Client: My target is an Lrp family DNA-binding transcriptional regulator from Phyllobacterium, possibly just one domain: MKPVFLQLQCAPGKTYEVAKTLFEREIVSELYSTSGEFDLLAKIYIPEDQDIGKFININVLDIAGIARSLTTLTFTAF
My starting nanobody is: QVQLVESGGGSVQAGGSLRLSCAASGSISSDSTMGWYRQAPGKQRELVAAISSNEYIFYADFVKGRFTISRDNAKNTVYLQMNSLKPEDTAVYYCKARDFAGASSYEEGNYWGQGTQVTVSS

Predicted complex (target, then binder):
């Protein structure tokens, strides 16, 4: 599978509930609490035969408490 | 060819403590999530605690601060320190690992231990 990184901005007081749901769905390999505009940074693996935007919308962005997201794609490291 | 080997189960009186260990033998990536599930007789298997590859931690609501999960990435080992045990904690405890980097789909890279019995008597 291919990794992508999501930055998630959560509604006030909802960050832990969002993190719980991500873990319960068993879709995150790494998760960080972050400062600034975003509250969470998540590493999500996506099957290579699937549309990235559709996968994220279906499996992540339906979680209650997410206000905004930013997806960062990754490429082969040097 | 990953095998999970559990240890530390046993019998204890209510209020007691046990420490479970689970070591992965074979090749598991550092980009894996590890955790513990439990199953009591006649009940569904339920998630107890999980820890991500970067050590972000989740606990089920029933844990209520009594259990602590940790991992040693150098040894591919996950631990569950169980304190203030109650009779309702009696179950078989299963270690689980999910290896994301080595899998081509979510149906792959799932590894389960054989389970270790925890019995808490009143």
């Amino acid at each position: 599978m291919k990794p992508v990184f999501l930055q998630l901005q959560c509604a006030p007081g909802k960050t832990y509930e969002v993190a719980k749901t991500l873990f319960e769905r068993e879709i995150v390999s790494e998760l960080y609490s972050t400062s600034g505009e975003f509250d969470l940074l998540a590493k999500i693996y996506i099957p290579e035969d699937q549309d990235i935007g559709k996968f994220i919308n279906i499996n992540v962005l339906d979680i209650a408490g997410i206000a905004r997201s930013l997806t960062t794609l990754t490429f082969t490291a040097f | 060819q990953v095998q999970l080997v559990e240890s530390g189960g046993g019998s204890v009186q209510a209020g007691g403590s046990l420490r479970l260990s689970c070591a992965a033998s074979g090749s598991i990536s550092s980009d894996s999530t590890m955790g513990w599930y439990r199953q009591a007789p006649g009940k569904q298997r339920e998630l107890v605690a999980a820890i991500s590859s970067n050590e972000y931690i989740f606990y089920a609501d029933f844990v209520k601060g009594r259990f602590t999960i940790s991992r040693d990435n150098a040894k591919n080992t996950v631990y569950l320190q169980m304190n203030s045990l109650k009779p309702e904690d009696t179950a078989v405890y299963y270690c689980k690992a999910r290896d994301f980097a080595g899998a081509s789909s979510y149906e792959e890279g799932n590894y389960w231990g054989q389970g270790t019995q925890v019995t808490v008597s009143s």
Where do they meet?

Consultant: Numbering each chain sequentially, the nanobody's CDR2 lies along target strand residues S29 to Y32 and the helix carrying F23. CDR1 meets target K43 and Y45, while CDR3 reaches from M1 and E26 to F55. All structures and binding effects here are computed estimates awaiting experimental confirmation.

Client: Good or bad for binding: D31L/Y56K?

Consultant: Very bad, by prediction. Binder D31 hydrogen-bonds to target S29 and Y45 and pairs with K43, while Y56 rests against F23, L31 and Y32. With leucine and lysine, no reliable pose emerges, and either substitution could be responsible.

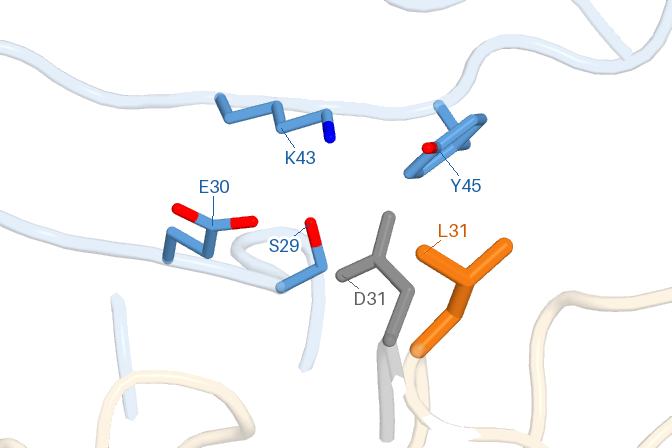
D31L beside target S29, E30, K43 and Y45, with the old side chain gray, the new one orange and the target blue. These views use one predicted model apiece and draw its polar contacts as dashes; only those that persist from model to model count as bonds in the text.

Client: Is S52T likely to gain or lose affinity?

Consultant: Gain, the predictions say, so it becomes the incumbent. Both CDR2 side chains touch target F23. Threonine's extra methyl may fit that ring more snugly.

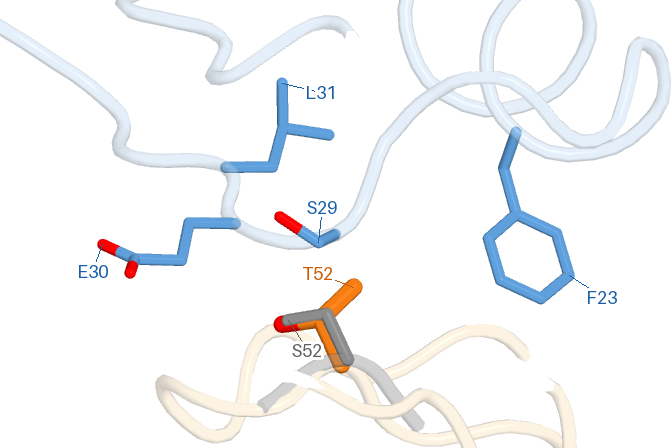
S52T with target F23, S29, E30 and L31.

Client: Should I worry that G102R might wreck binding?

Consultant: Yes, binding is predicted to worsen. Neither residue at this CDR3 position touches the target consistently. Elsewhere, binder F58 and Y59 lose target Y16 as other contacts form, but the cause is unclear.

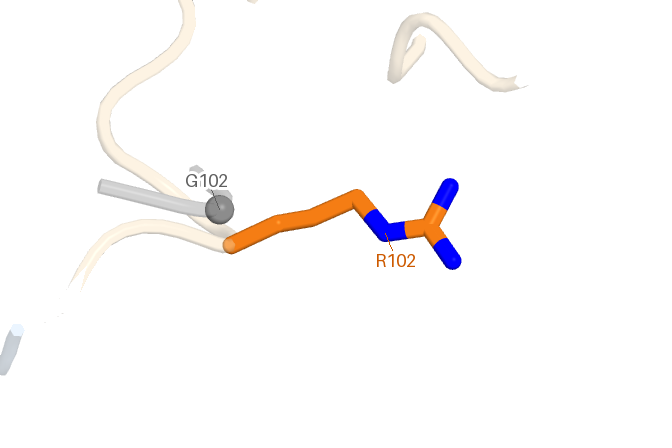
G102R, with no target residue near enough to draw.

Client: Good or bad: T52N/F58L/Y106P?

Consultant: The prediction is very bad. Asparagine adds a hydrogen bond to target S29, but leucine loses Y16 and A19. In CDR3, proline keeps only target P47, giving up M1, I27, F55 and a hydrogen bond to Y45's backbone. Losing the aromatic rings probably outweighs the gain.

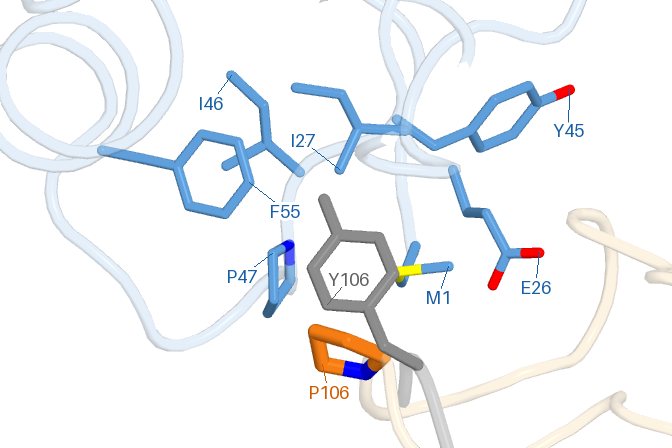
Y106P with target M1, I27, Y45, P47 and F55.

Client: Assess the affinity of Y56I/R98W.

Consultant: A large loss is expected. Isoleucine keeps target Y32 but loses A19 and L31. Tryptophan in CDR3 still touches target E26, yet cannot replace arginine's salt bridge. Binder D31 and S53 also lose their hydrogen bonds to target S29.

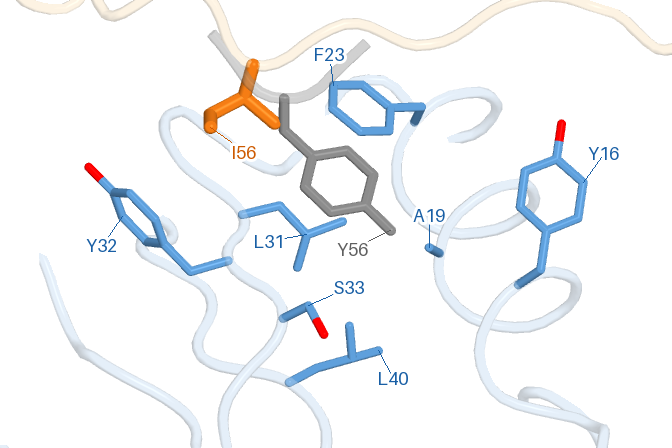
Y56I with target A19, F23, L31 and Y32.

Client: Could I57T/G102R/S105D harm binding?

Consultant: It should enhance it, by prediction, and becomes the incumbent. Before and after, binder position 57 grazes target Y16, 105 grazes M1, and 102 has no stable contact, so the contacts don't explain the gain. Since G102R alone fares worse, its companions or the combination presumably matter.

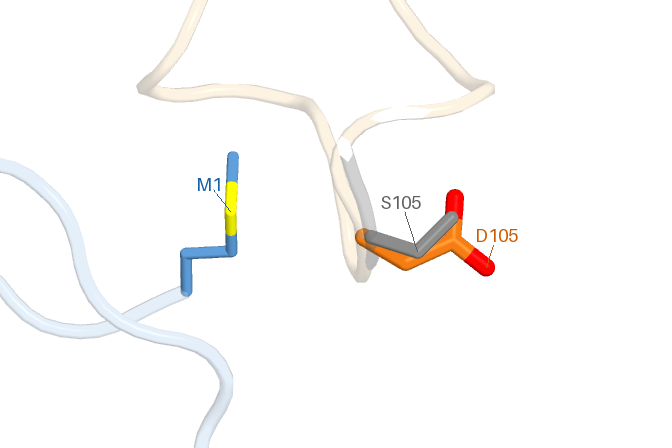
S105D near target M1.

Client: Is S53L good or bad?

Consultant: Very bad, as modelled. The backbone pairing with target S29 survives, but serine's additional hydrogen bond to that backbone disappears. Leucine instead presses against target E30, likely a poor partner for a greasy side chain.

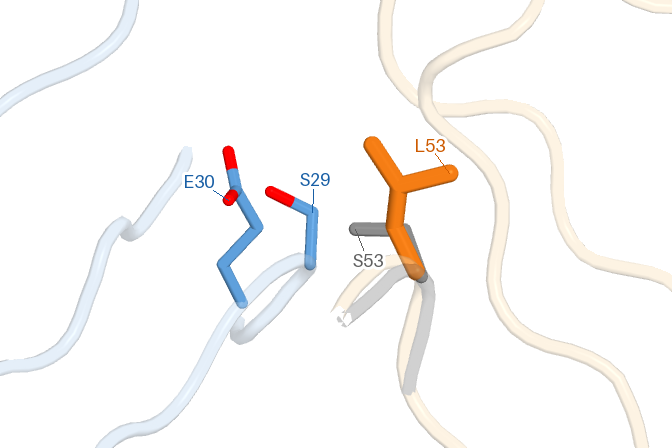
S53L beside target S29 and E30.

Client: Does D31N/Y56R/F100E gain or lose affinity?

Consultant: It is predicted to lose heavily, with no trustworthy pose. Asparagine removes the charge that pairs with target K43, and arginine replaces a ring lying on A19 and L31. Glutamate replaces the CDR3 phenylalanine covering target E26 through S29 and Y45. Any of these could contribute.

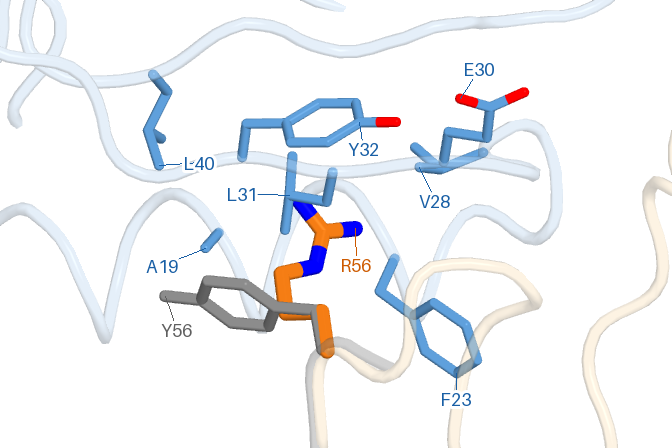
Y56R laid onto the incumbent's pose, near target A19, F23, L31 and Y32.

Client: I'm worried about F58Y. Should I be?

Consultant: Yes, predicted binding weakens. Phenylalanine contacts target Y16, A19, K20, F23 and L31, whereas tyrosine retains only K20 and F23. The added hydroxyl probably keeps the ring from settling into this largely nonpolar patch.

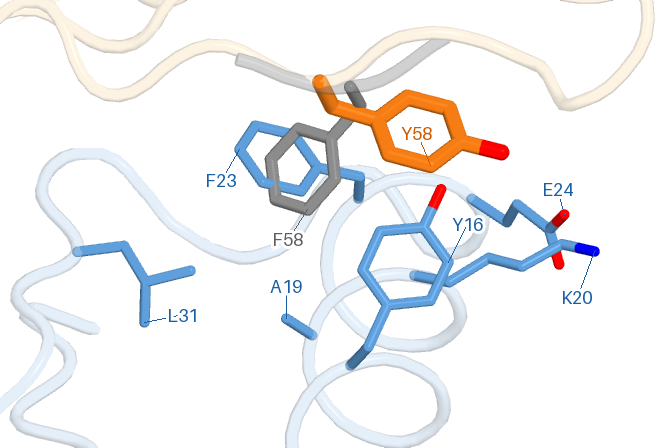
F58Y with target Y16, A19, K20, F23 and L31.

Client: Good or bad for binding: D31L/T57I/F58L?

Consultant: Computed to be very bad. Leucine at 31 merely brushes target S29, K43 and Y45, without the hydrogen bonds or salt bridge. Isoleucine loses a faint touch on target Y16, and leucine at 58 holds only K20 and F23. The blame can't be apportioned.

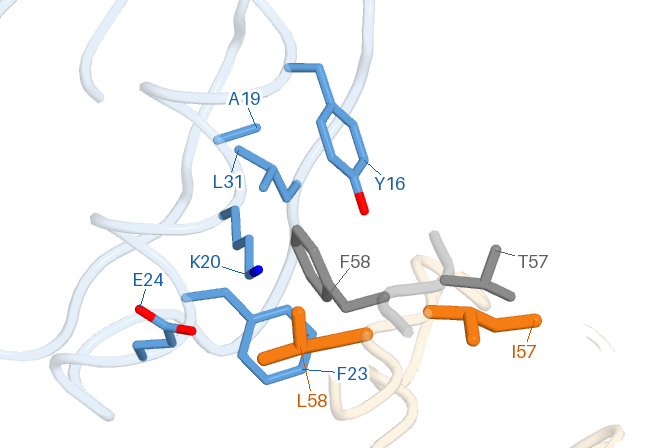
F58L and T57I with target Y16, A19, K20, F23 and L31.

Client: How is T52E likely to affect affinity?

Consultant: Expect a steep drop. Glutamate leaves target F23 for E30 and L31, hydrogen-bonding to the latter's backbone, while binder S53 loses its bonds to target S29. A longer side chain bringing negative charge beside E30 plausibly disturbs the strand pairing.

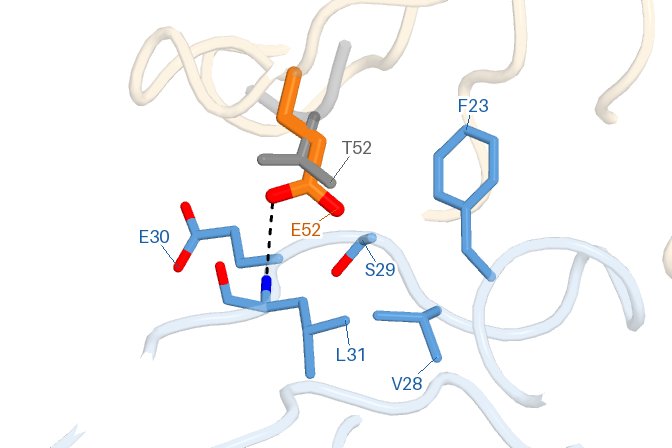
T52E with target F23, S29, E30 and L31.

Client: Might D105E wreck binding?

Consultant: No, predicted binding stays about level, and the incumbent remains. Both acids only skim target M1, so the extra length seems immaterial.

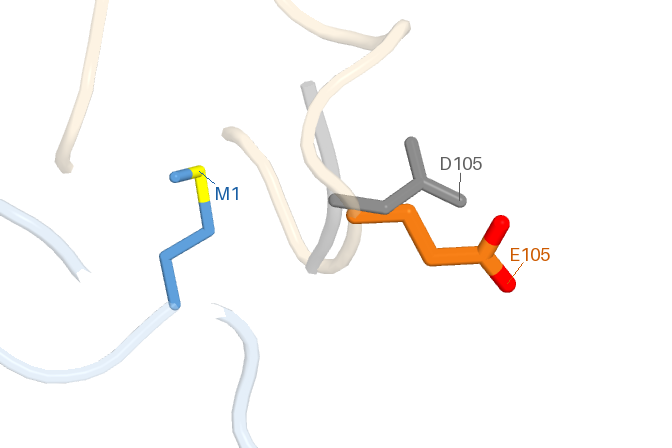
D105E near target M1.

Client: And Y56L/K96R/R98D, good or bad?

Consultant: Very bad in the model, which yields no dependable pose. In the incumbent, K96 and R98 both form salt bridges with target E26. Arginine at 96 preserves the charge, but aspartate at 98 reverses it and could repel E26. Leucine also removes the ring facing target A19 and L31.

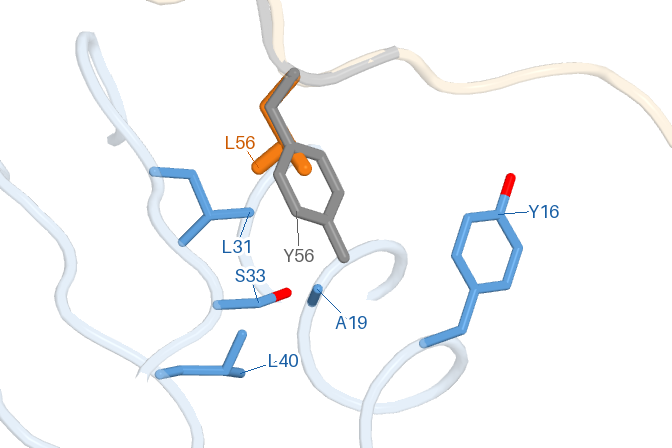
Y56L laid onto the incumbent's pose, near target Y16, A19 and L31.

Client: Gain or loss for D31T/S53R/F100Y?

Consultant: A large predicted loss. Threonine gives up target K43 and Y45, and arginine forfeits the backbone pairing with S29. Tyrosine gains a hydrogen bond to target E26's backbone but loses V28 and S29. Together, they appear to loosen the hold on that strand.

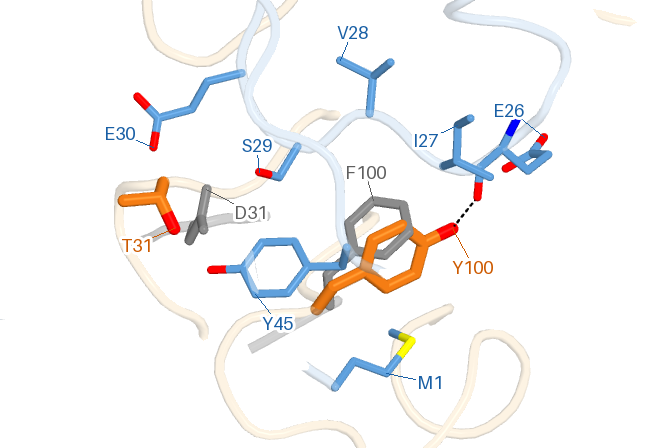
F100Y and D31T with target M1, E26 through E30, and Y45.

Client: Should S104R/N110L worry me?

Consultant: No, binding is predicted to improve, making this the incumbent. Both substitutions are in CDR3: 104 still only grazes target M1 and P47, and 110 still makes no lasting contact. Binder R98 even loses a hydrogen bond to target E26's backbone, so the contacts leave the gain unexplained.

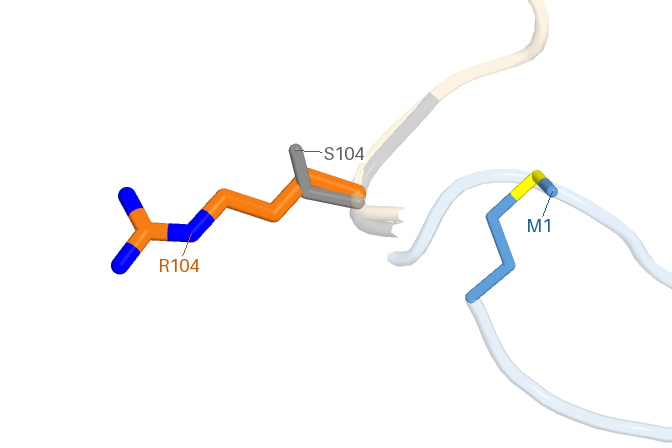
S104R near target M1.

Client: Good or bad: D31S/F100W/Y106W?

Consultant: The forecast is very bad. Serine keeps target Y45 but loses S29 and the K43 salt bridge. Tryptophan at 100 preserves phenylalanine's contacts, while at 106 it loses target M1, I27 and the hydrogen bond to Y45's backbone. That points toward 31 and 106, without isolating either.

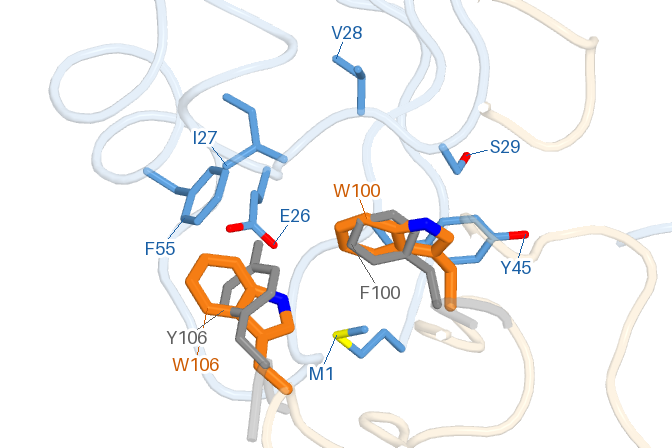
F100W and Y106W with target M1, I27, V28, Y45 and F55.

Client: Is F58Y/R98N likely to gain or lose affinity?

Consultant: Lose, according to the prediction. Tyrosine hydrogen-bonds to target E24 but again abandons Y16, A19 and L31. Neutral asparagine hardly reaches target E26, so arginine's salt bridge is gone.

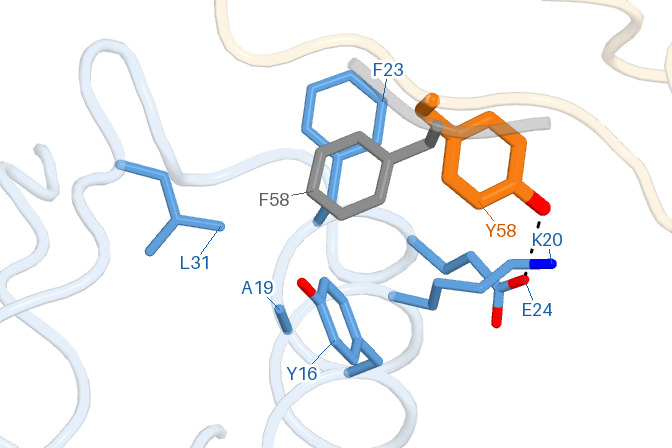
F58Y with target Y16, A19, K20, F23, E24 and L31.

Client: Which design is best overall?

Consultant: The one carrying S52T/I57T/G102R/S104R/S105D/N110L, with a confidently modelled interface and far better predicted binding than the start: QVQLVESGGGSVQAGGSLRLSCAASGSISSDSTMGWYRQAPGKQRELVAAITSNEYTFYADFVKGRFTISRDNAKNTVYLQMNSLKPEDTAVYYCKARDFARARDYEEGLYWGQGTQVTVSS

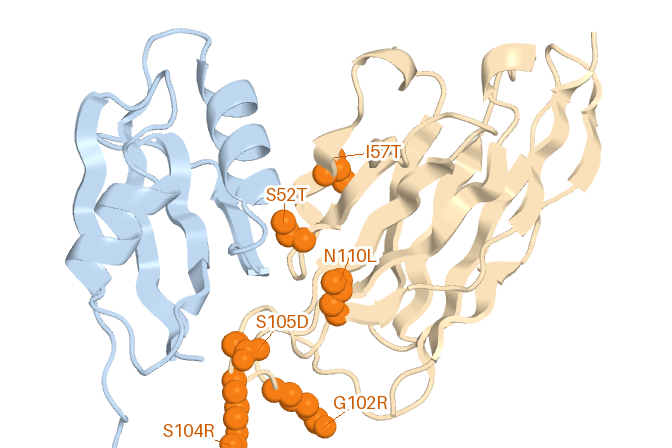
The final complex, with the target pale blue, the binder pale orange and side chains that differ from the start as orange spheres.

Client: So what does this target want from a binder?

Consultant: The predictions favor small polar residues along its strand: binder T52 against target F23, and S53 hydrogen-bonding to S29. They favor phenylalanine at 58, without a hydroxyl, on the helix. Single substitutions support those choices.

Designs with several substitutions suggest keeping the aromatic rings of binder Y56 on target L31 and Y32, F100 across E26 to S29, and Y106 among M1, I27, P47 and F55. They also favor complementary charges: binder D31 for target K43, and K96 and R98 for E26.

Look for gains at the margins, in binder positions 57, 102, 104, 105 and 110, though their individual benefits are unresolved. Avoid bulk or negative charge at 52, large side chains at 53, stripping out the rings, and breaking the salt bridges.